# Interface edits in a minibinder against a dipteran dehydrogenase

The target is a dehydrogenase from Diptera.

Target sequence: MERWRGKVAIVTGASSGIGAVTVKALANAGMITFGLARRVERVDELKKDLSAEAVDRLHSVRCDVTKEEDILAAFQLVEEKCGGVDVLINNAGQLKGAVSVLDAGNTQVIRDVIDTNVVGLALCSREAFQSMKRRSVDGHIVHINSILGHTVATTGKLNVYPASKFAVTALTETMRHELRLAGTKIKVTSISPG

Starting binder sequence: DEEIEEEARRKAKEFFEKGSSPASLEASLIIELIEEYKLYGDLTVPLPISDEMDDEEEKFEIVYETLVRVIRESEEARRQ

A model of the two together, with the target as the first chain:
């Protein structure tokens, strides 16, 4: 972590699961870490698991990634407090299982999944890139994808979740191409948990 | 290469010392990808580990194989 010590990380969906463990690990490793979540108190509770030195490196920010104004405000706050983001972890995501894509009355579930997993990821990545470009930083964007971004389940009702993760797969490739075309050394990595 | 395999095994052991839950192993992989291999950002890295997986040896083998791939691709990128 020598390269990243004292650098700035943003982790979306930081209140539970991979996001929660990731913000703790990044803070312990020496990064100034901003955990974005709708329930910021859950991010603050993670501080009890940190060393005294690392506690001051973890910050919570209330952010609903389905709302562009929340994303813009969160990235602006990081810019003001620390100069801007160096590493973005796009972990915010929703599965919303037990719903068929063909169920009557499922419109809001469809919108919630797409707005979180696709739109929110794209907008956070845009803001991270704009900060990194403005500061000439060789940063890193990580997408938490899924094995369902590469294959679909043949059982169960997963609504548009596999479709949203296939979109992340495509966005990863699109962003790689655009970052190369822009002449940057900014990296994009996709991790596909099962 | 024996050096790549030995490094991958050492790092896999370090990951499991920090925690063997899927979330912990995934976080350790994220840190590895951003820290050790500044040339990597263009990788798609499958990590087929789930909460339903109870076999620690199976999880270890998956993490180990993932790390072998990551380290090998790093070495190739460094030569370019």
């Amino acid at each position: 972590m020598e390269r990243w010590r004292g650098k700035v990380a943003i982790v979306t969906g930081a209140s539970s699961g991979i996001g929660a463990v990731t913000v703790k690990a990044l803070a312990n490793a020496g990064m100034i870490t901003f955990g974005l979540a709708r329930r910021v108190e859950r991010v603050d509770e993670l501080k009890k698991d940190l060393s005294a030195e690392a506690v001051d490196r973890l910050h919570s920010v209330r952010c609903d990634v389905t709302k562009e104004e929340d994303i813009l405000a969160a990235f602006q706050l990081v810019e003001e407090k620390c100069g801007g983001v160096d590493v973005l972890i796009n972990n915010a995501g929703q599965l919303k299982g037990a719903v068929s894509v063909l169920d009557a009355g499922n419109t809001q579930v469809i919108r919630d999944v797409i707005d979180t997993n696709v739109v929110g990821l794209a907008l956070c990545s845009r803001e991270a890139f704009q900060s990194m470009k403005r500061r000439s930083v060789d940063g890193h964007i990580v997408h938490i994808n899924s094995i369902l971004g590469h294959t679909v389940a043949t059982t169960g009702k997963l609504n548009v979740y596999p479709a949203s993760k296939f979109a992340v797969t495509a966005l990863t490739e699109t962003m790689r191409h655009e970052l190369r075309l822009a002449g940057t050394k900014i990296k994009v990595t996709s991790i596909s948990p099962g | 290469d024996e050096e790549i395999e030995e490094e991958a095994r050492r790092k896999a052991k370090e990951f499991f010392e920090k925690g063997s839950s899927p979330a912990s192993l995934e976080a350790s992989l994220i840190i590895e990808l951003i820290e050790e291999y500044k040339l990597y950002g263009d990788l798609t890295v499958p990590l087929p580990i789930s909460d339903e997986m109870d076999d620690e040896e199976e999880k270890f083998e998956i993490v180990y194989e993932t790390l072998v791939r990551v380290i090998r691709e790093s070495e190739e990128a460094r030569r370019q």

All structures and outcomes here are computed, and none is measured by experiment.

## The second helix and the loop that follows it

The first step changes E to A at position 35, in the binder's second helix. The glutamate lies against target M1 and hydrogen-bonds to its backbone. Predicted affinity rises, and the variant becomes the parent sequence. A35 still touches M1 but lacks the hydrogen bond, and binder A23 loses contact with target I18. A small nonpolar group may suit the methionine better than a flexible, charged one.

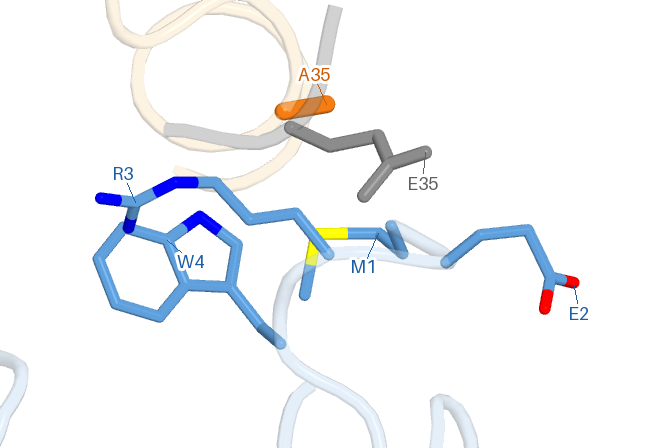
E to A at position 35 beside target M1, E2, R3 and W4, with the old side chain in gray, the new one in orange and target residues in blue. Throughout, dashed lines are the polar contacts of just the one model drawn; the text goes by what most predictions agree on, which may be fewer bonds.

The next step combines L to F at position 33 with Y to F at position 40. L33 rests on target I191, and Y40 grazes target T189. The variant is far less likely to bind, by the model, and is dropped. It has no reliable placement on the target. A ring may be too bulky at position 33, but the loss of the tyrosine hydroxyl could also matter.

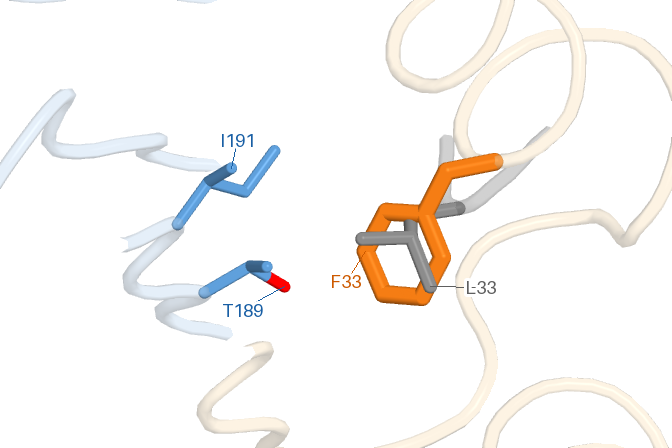
L to F at position 33, with target T189 and I191.

K to G at position 38 replaces a loop lysine that has no stable contact with the target. This edit is expected to help greatly and is carried forward. G38 only brushes target H140 and K187. Binder L39 takes over from Y37 against target R3, and binder D42 loses a backbone hydrogen bond to target R176. Glycine probably acts through loop shape, since it allows backbone angles that other residues disfavor.

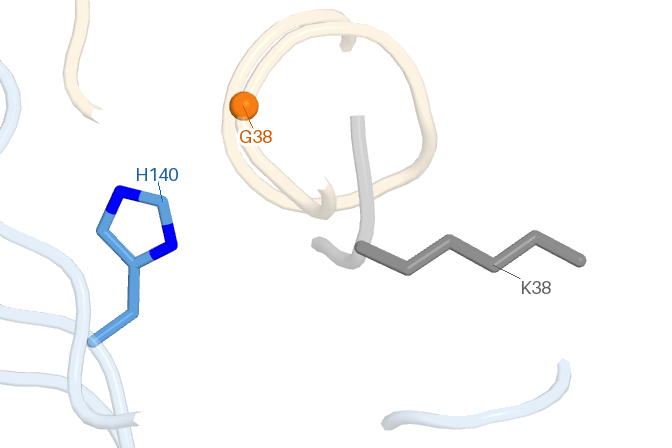
K to G at position 38 near target H140, with the old binder laid onto the new pose.

L to K at position 29 alters a helix leucine in light contact with target I191. Predicted affinity falls sharply, so the parent sequence is retained. K29 finds no lasting partner and the binder shifts, with its E26 leaving target I18 and P193 and its I31 moving onto target I191. The likely cost is placing a charge beside a hydrophobic surface.

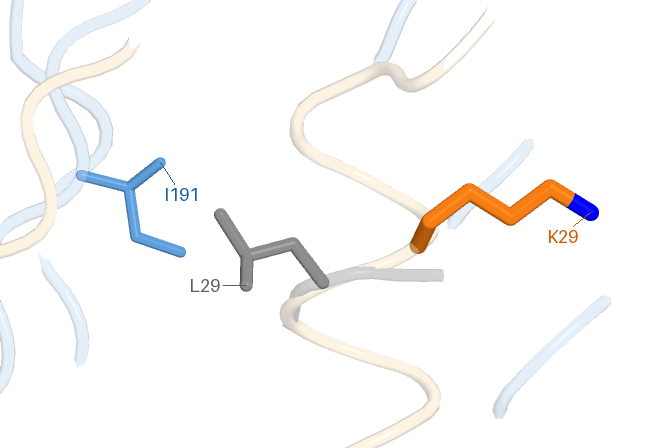
L to K at position 29, with target I191.

The following step makes G to V at position 38, where glycine skims target H140 and K187. The result is far inferior by the score, and glycine stays. V38 has no persistent target contact, and in the shifted pose binder I30 and L33 separate from target T22 and T189, respectively. Both valine and lysine trail glycine, which suggests that this loop needs backbone freedom.

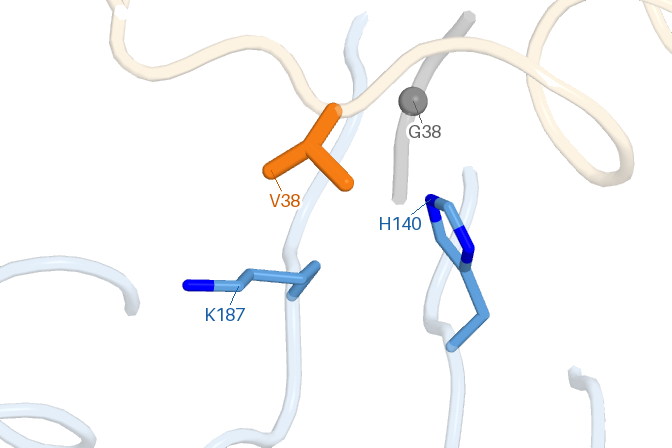
G to V at position 38, with target H140 and K187.

E to I at position 26 comes together with L to V at position 33. E26 lies against target I18 and P193, and L33 against target T189 and I191. The pair is predicted to be helpful, and both edits enter the parent sequence. I26 keeps the glutamate's partners, while V33 keeps only T189. Binder A23 gains target I18 and V21, binder L29 settles onto target I191, and binder I30 loses target I144 and I191. Isoleucine plausibly matches its nonpolar neighbors better than glutamate does, although neither edit can be credited separately.

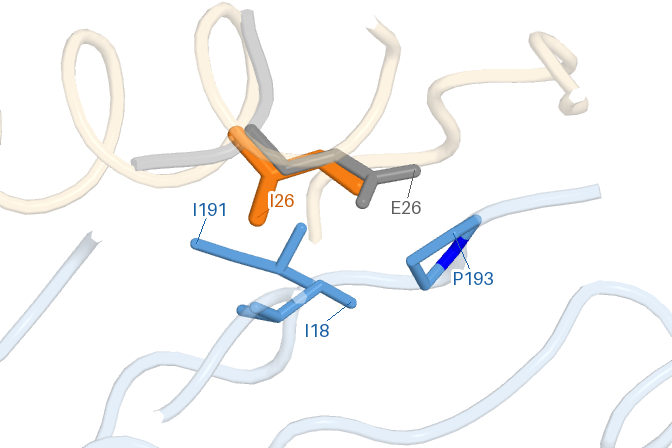
E to I at position 26, with target I18, I191 and P193.

## The strand, the loop before it and the adjacent helix face

T to N at position 44 changes a strand residue that hydrogen-bonds to target R176. The edit is predicted to be harmless, but it brings no clear gain and is not kept. N44 also bonds to R176, so either small polar side chain appears adequate.

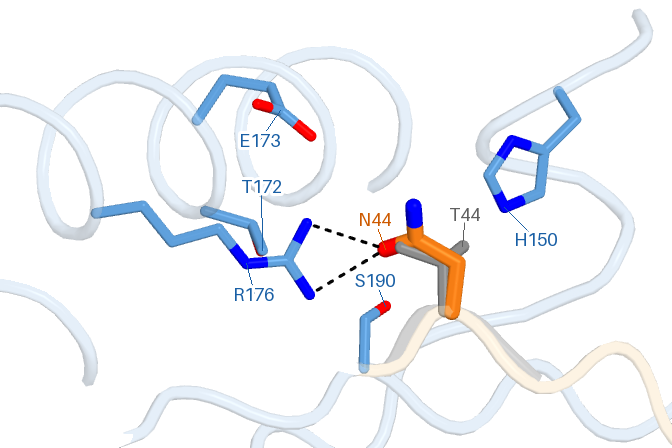
T to N at position 44, with target H150, T172, E173, R176 and S190.

Another step pairs L to P at position 29 with D to L at position 42. L29 touches target I191. D42 forms salt bridges with target R176 and R180 and a hydrogen bond to the backbone of target V188. Together the edits are expected to hurt severely, and both are discarded. No dependable pose emerges. Proline can disrupt a helix and leucine cannot pair with arginine's charge, so either edit could be responsible.

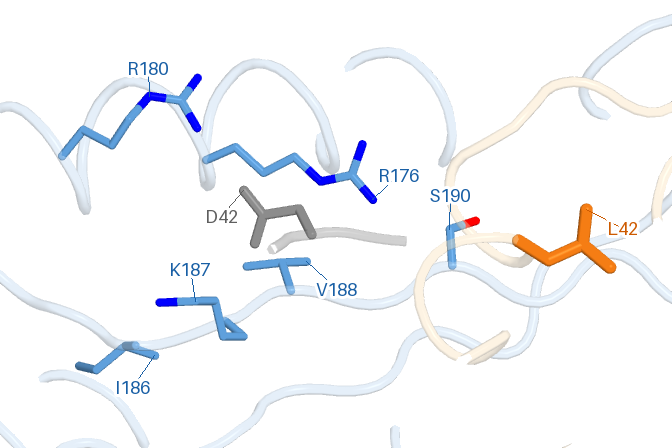
D to L at position 42 near target R176, R180 and V188, with the variant laid onto the earlier design's pose.

I to S at position 30 is tested with G to W at position 41. I30 sits against target T22 and I89, while G41 just reaches target K187. Binding is much less likely by the model, and the parent sequence stands. S30 makes only glancing contact with target I144 and I191, and W41 still only grazes K187. Lost hydrophobic packing is a plausible cause, though tryptophan may also strain the loop.

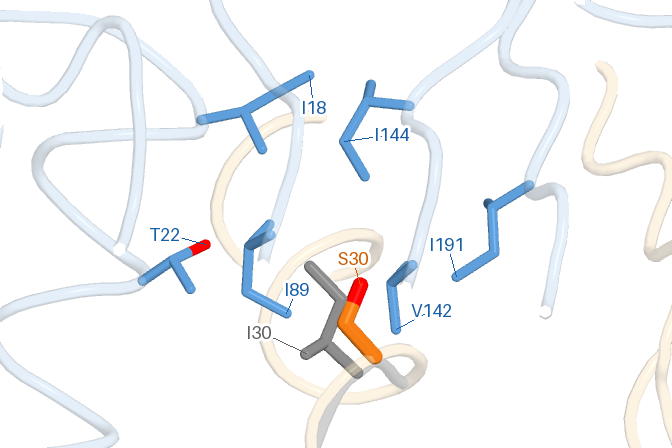
I to S at position 30, with target T22, I89, I144 and I191 among the surrounding residues.

L to M at position 29 again replaces the leucine on target I191. Predicted affinity is essentially unchanged, and leucine is retained. M29 touches I191 more lightly, while binder I30 gains target I144 and binder A23 loses target V21. Set beside the lysine result, this suggests that nonpolar character matters more here than an exact fit.

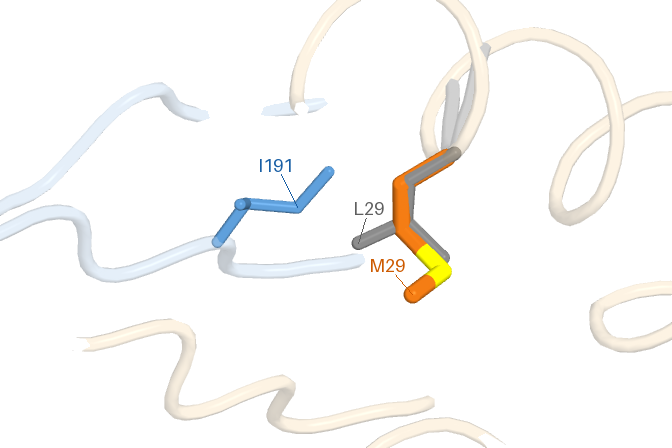
L to M at position 29, with target I191.

G to D at position 41 adds a side chain where glycine has marginal contact with target K187. The variant is about level with the parent sequence by the score and is not adopted. D41 only skirts target R180 and K187, apparently too loosely to benefit from their positive charges.

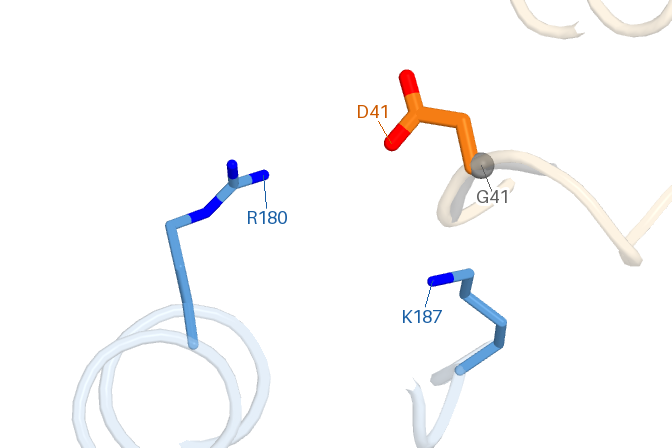
G to D at position 41, with target R180 and K187.

## The length of the second helix and the loop beyond the strand

I to K at position 26 replaces the isoleucine lying on target I18 and P193. The edit is predicted to be harmful, so isoleucine remains. K26 reaches the same residues, but binder A23 loses target I18. Lysine's aliphatic stem can evidently cover the patch, while its charge probably suits these surroundings poorly.

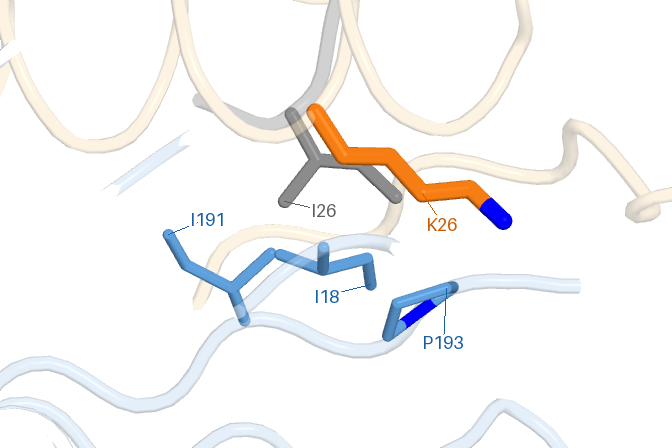
I to K at position 26, with target I18, I191 and P193.

S to L at position 24 accompanies V to N at position 33. S24 lightly touches target V21, and V33 rests on target T189. Predicted affinity falls steeply, and neither edit is kept. L24 packs against V21 and N33 hydrogen-bonds to target H140 and T189, yet binder L29, L39 and D42 lose their packing with target I191, R3 and R176, respectively. The new bonds may not repay the cost of burying a polar amide, or the larger residue at position 24 may disturb the helix's fit.

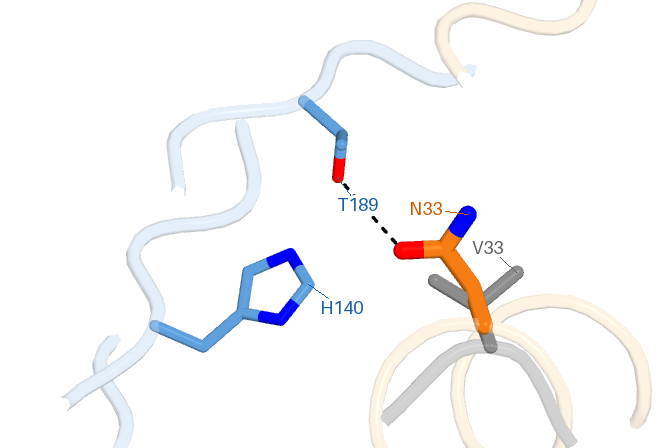
V to N at position 33, with target H140 and T189.

The next step joins A to S at position 35 with I to A at position 49. A35 contacts target M1, and I49 shares a backbone hydrogen bond with target G194. By the score this variant is markedly inferior, and it is set aside. S35 bonds to the backbone of M1, A49 has no stable target contact, and the binder shifts position. Isoleucine may help hold the backbone beyond the strand in place, but that effect cannot be separated from the added polarity at position 35.

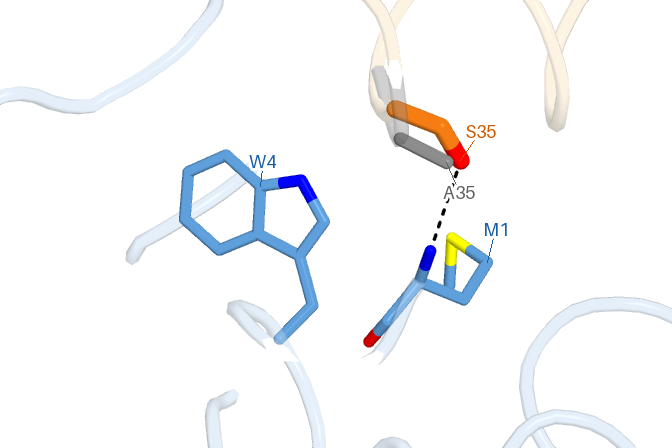
A to S at position 35, with target M1 and W4.

I to W at position 34 changes a residue that nestles among target M1, W4, V87 and H140 and hydrogen-bonds to W4 through its backbone. The edit is expected to hurt a great deal and is rejected. W34 keeps those neighbors and adds target M31 and V142. Farther along the helix, binder A23 loses target I18 and V21, and binder L29 loses target I191. The large ring seems to gain local contact at the expense of the rest of the helix.

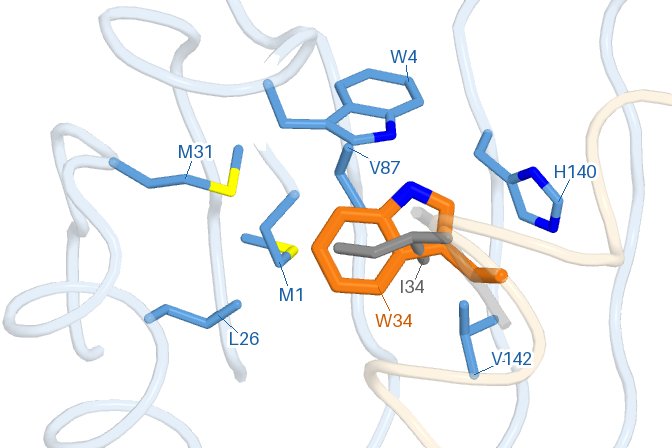
I to W at position 34, with target M1, W4, L26, M31, V87, H140 and V142.

I to Q at position 30 replaces the isoleucine against target T22 and I89. The variant is less likely to bind, by the model, and the parent sequence is unchanged. Q30 hydrogen-bonds to T22 and lies against target V142 and I191. The bond probably fails to offset putting a polar group in a largely hydrophobic site, a reading consistent with the serine variant.

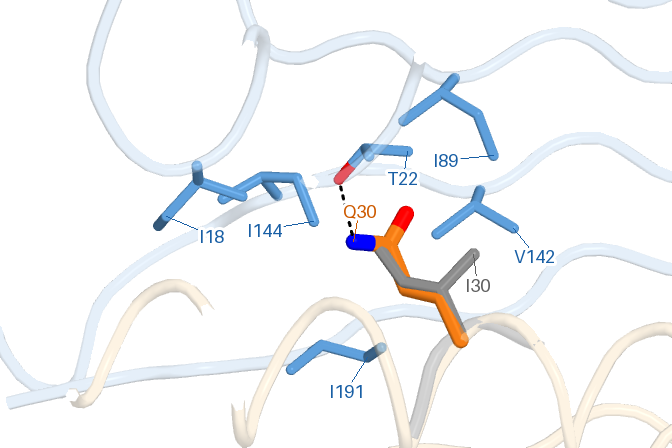
I to Q at position 30, with target I18, T22, I89, V142, I144 and I191.

## The whole interface

The best design carries E to I at position 26, L to V at position 33, E to A at position 35 and K to G at position 38. It is far superior to the starting binder by the score, and its interface is predicted with confidence.

Best binder sequence: DEEIEEEARRKAKEFFEKGSSPASLIASLIIEVIAEYGLYGDLTVPLPISDEMDDEEEKFEIVYETLVRVIRESEEARRQ

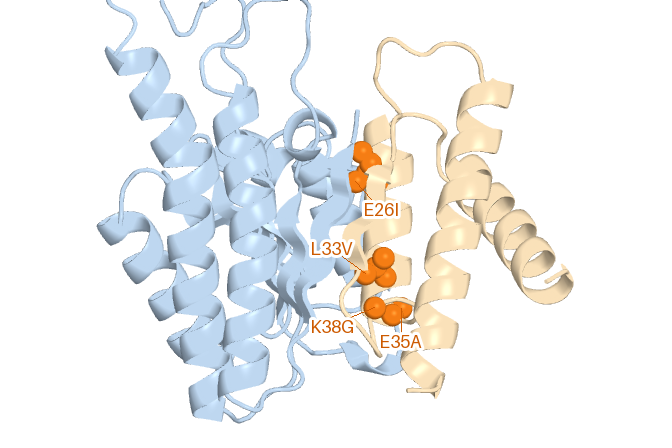
The whole complex, with the target in pale blue, the binder in pale orange and the side chains that differ from the start as orange spheres.

The predictions favor a helix with an aliphatic face of moderate bulk. Binder I26 covers target I18 and P193, binder I30 meets target T22 and I89, and binder I34 fits among target M1, W4, V87 and H140. Leucine or methionine serves at position 29 and alanine at position 35. Valine at position 33 is supported only in combination with I26.

Beyond the helix, the predictions favor glycine at position 38, probably for its flexibility. The best design also keeps the acidic D42 against target R176 and R180, and backbone hydrogen bonds from binder L43, V45, L47 and I49 to target S190, S192 and G194, although no single edit isolates these features. Position 41 tolerates aspartate, and position 44 accepts threonine or asparagine.

The predictions disfavor lysine at positions 26 and 29, a polar residue at position 30, tryptophan at position 34, and valine or lysine at position 38. Paired edits also argue, less directly, against proline in the helix, an aromatic or polar residue at position 33, and removing the charge at position 42. In these models, an extra hydrogen bond or a larger side chain counts for less than keeping the whole nonpolar face of the helix seated on the target.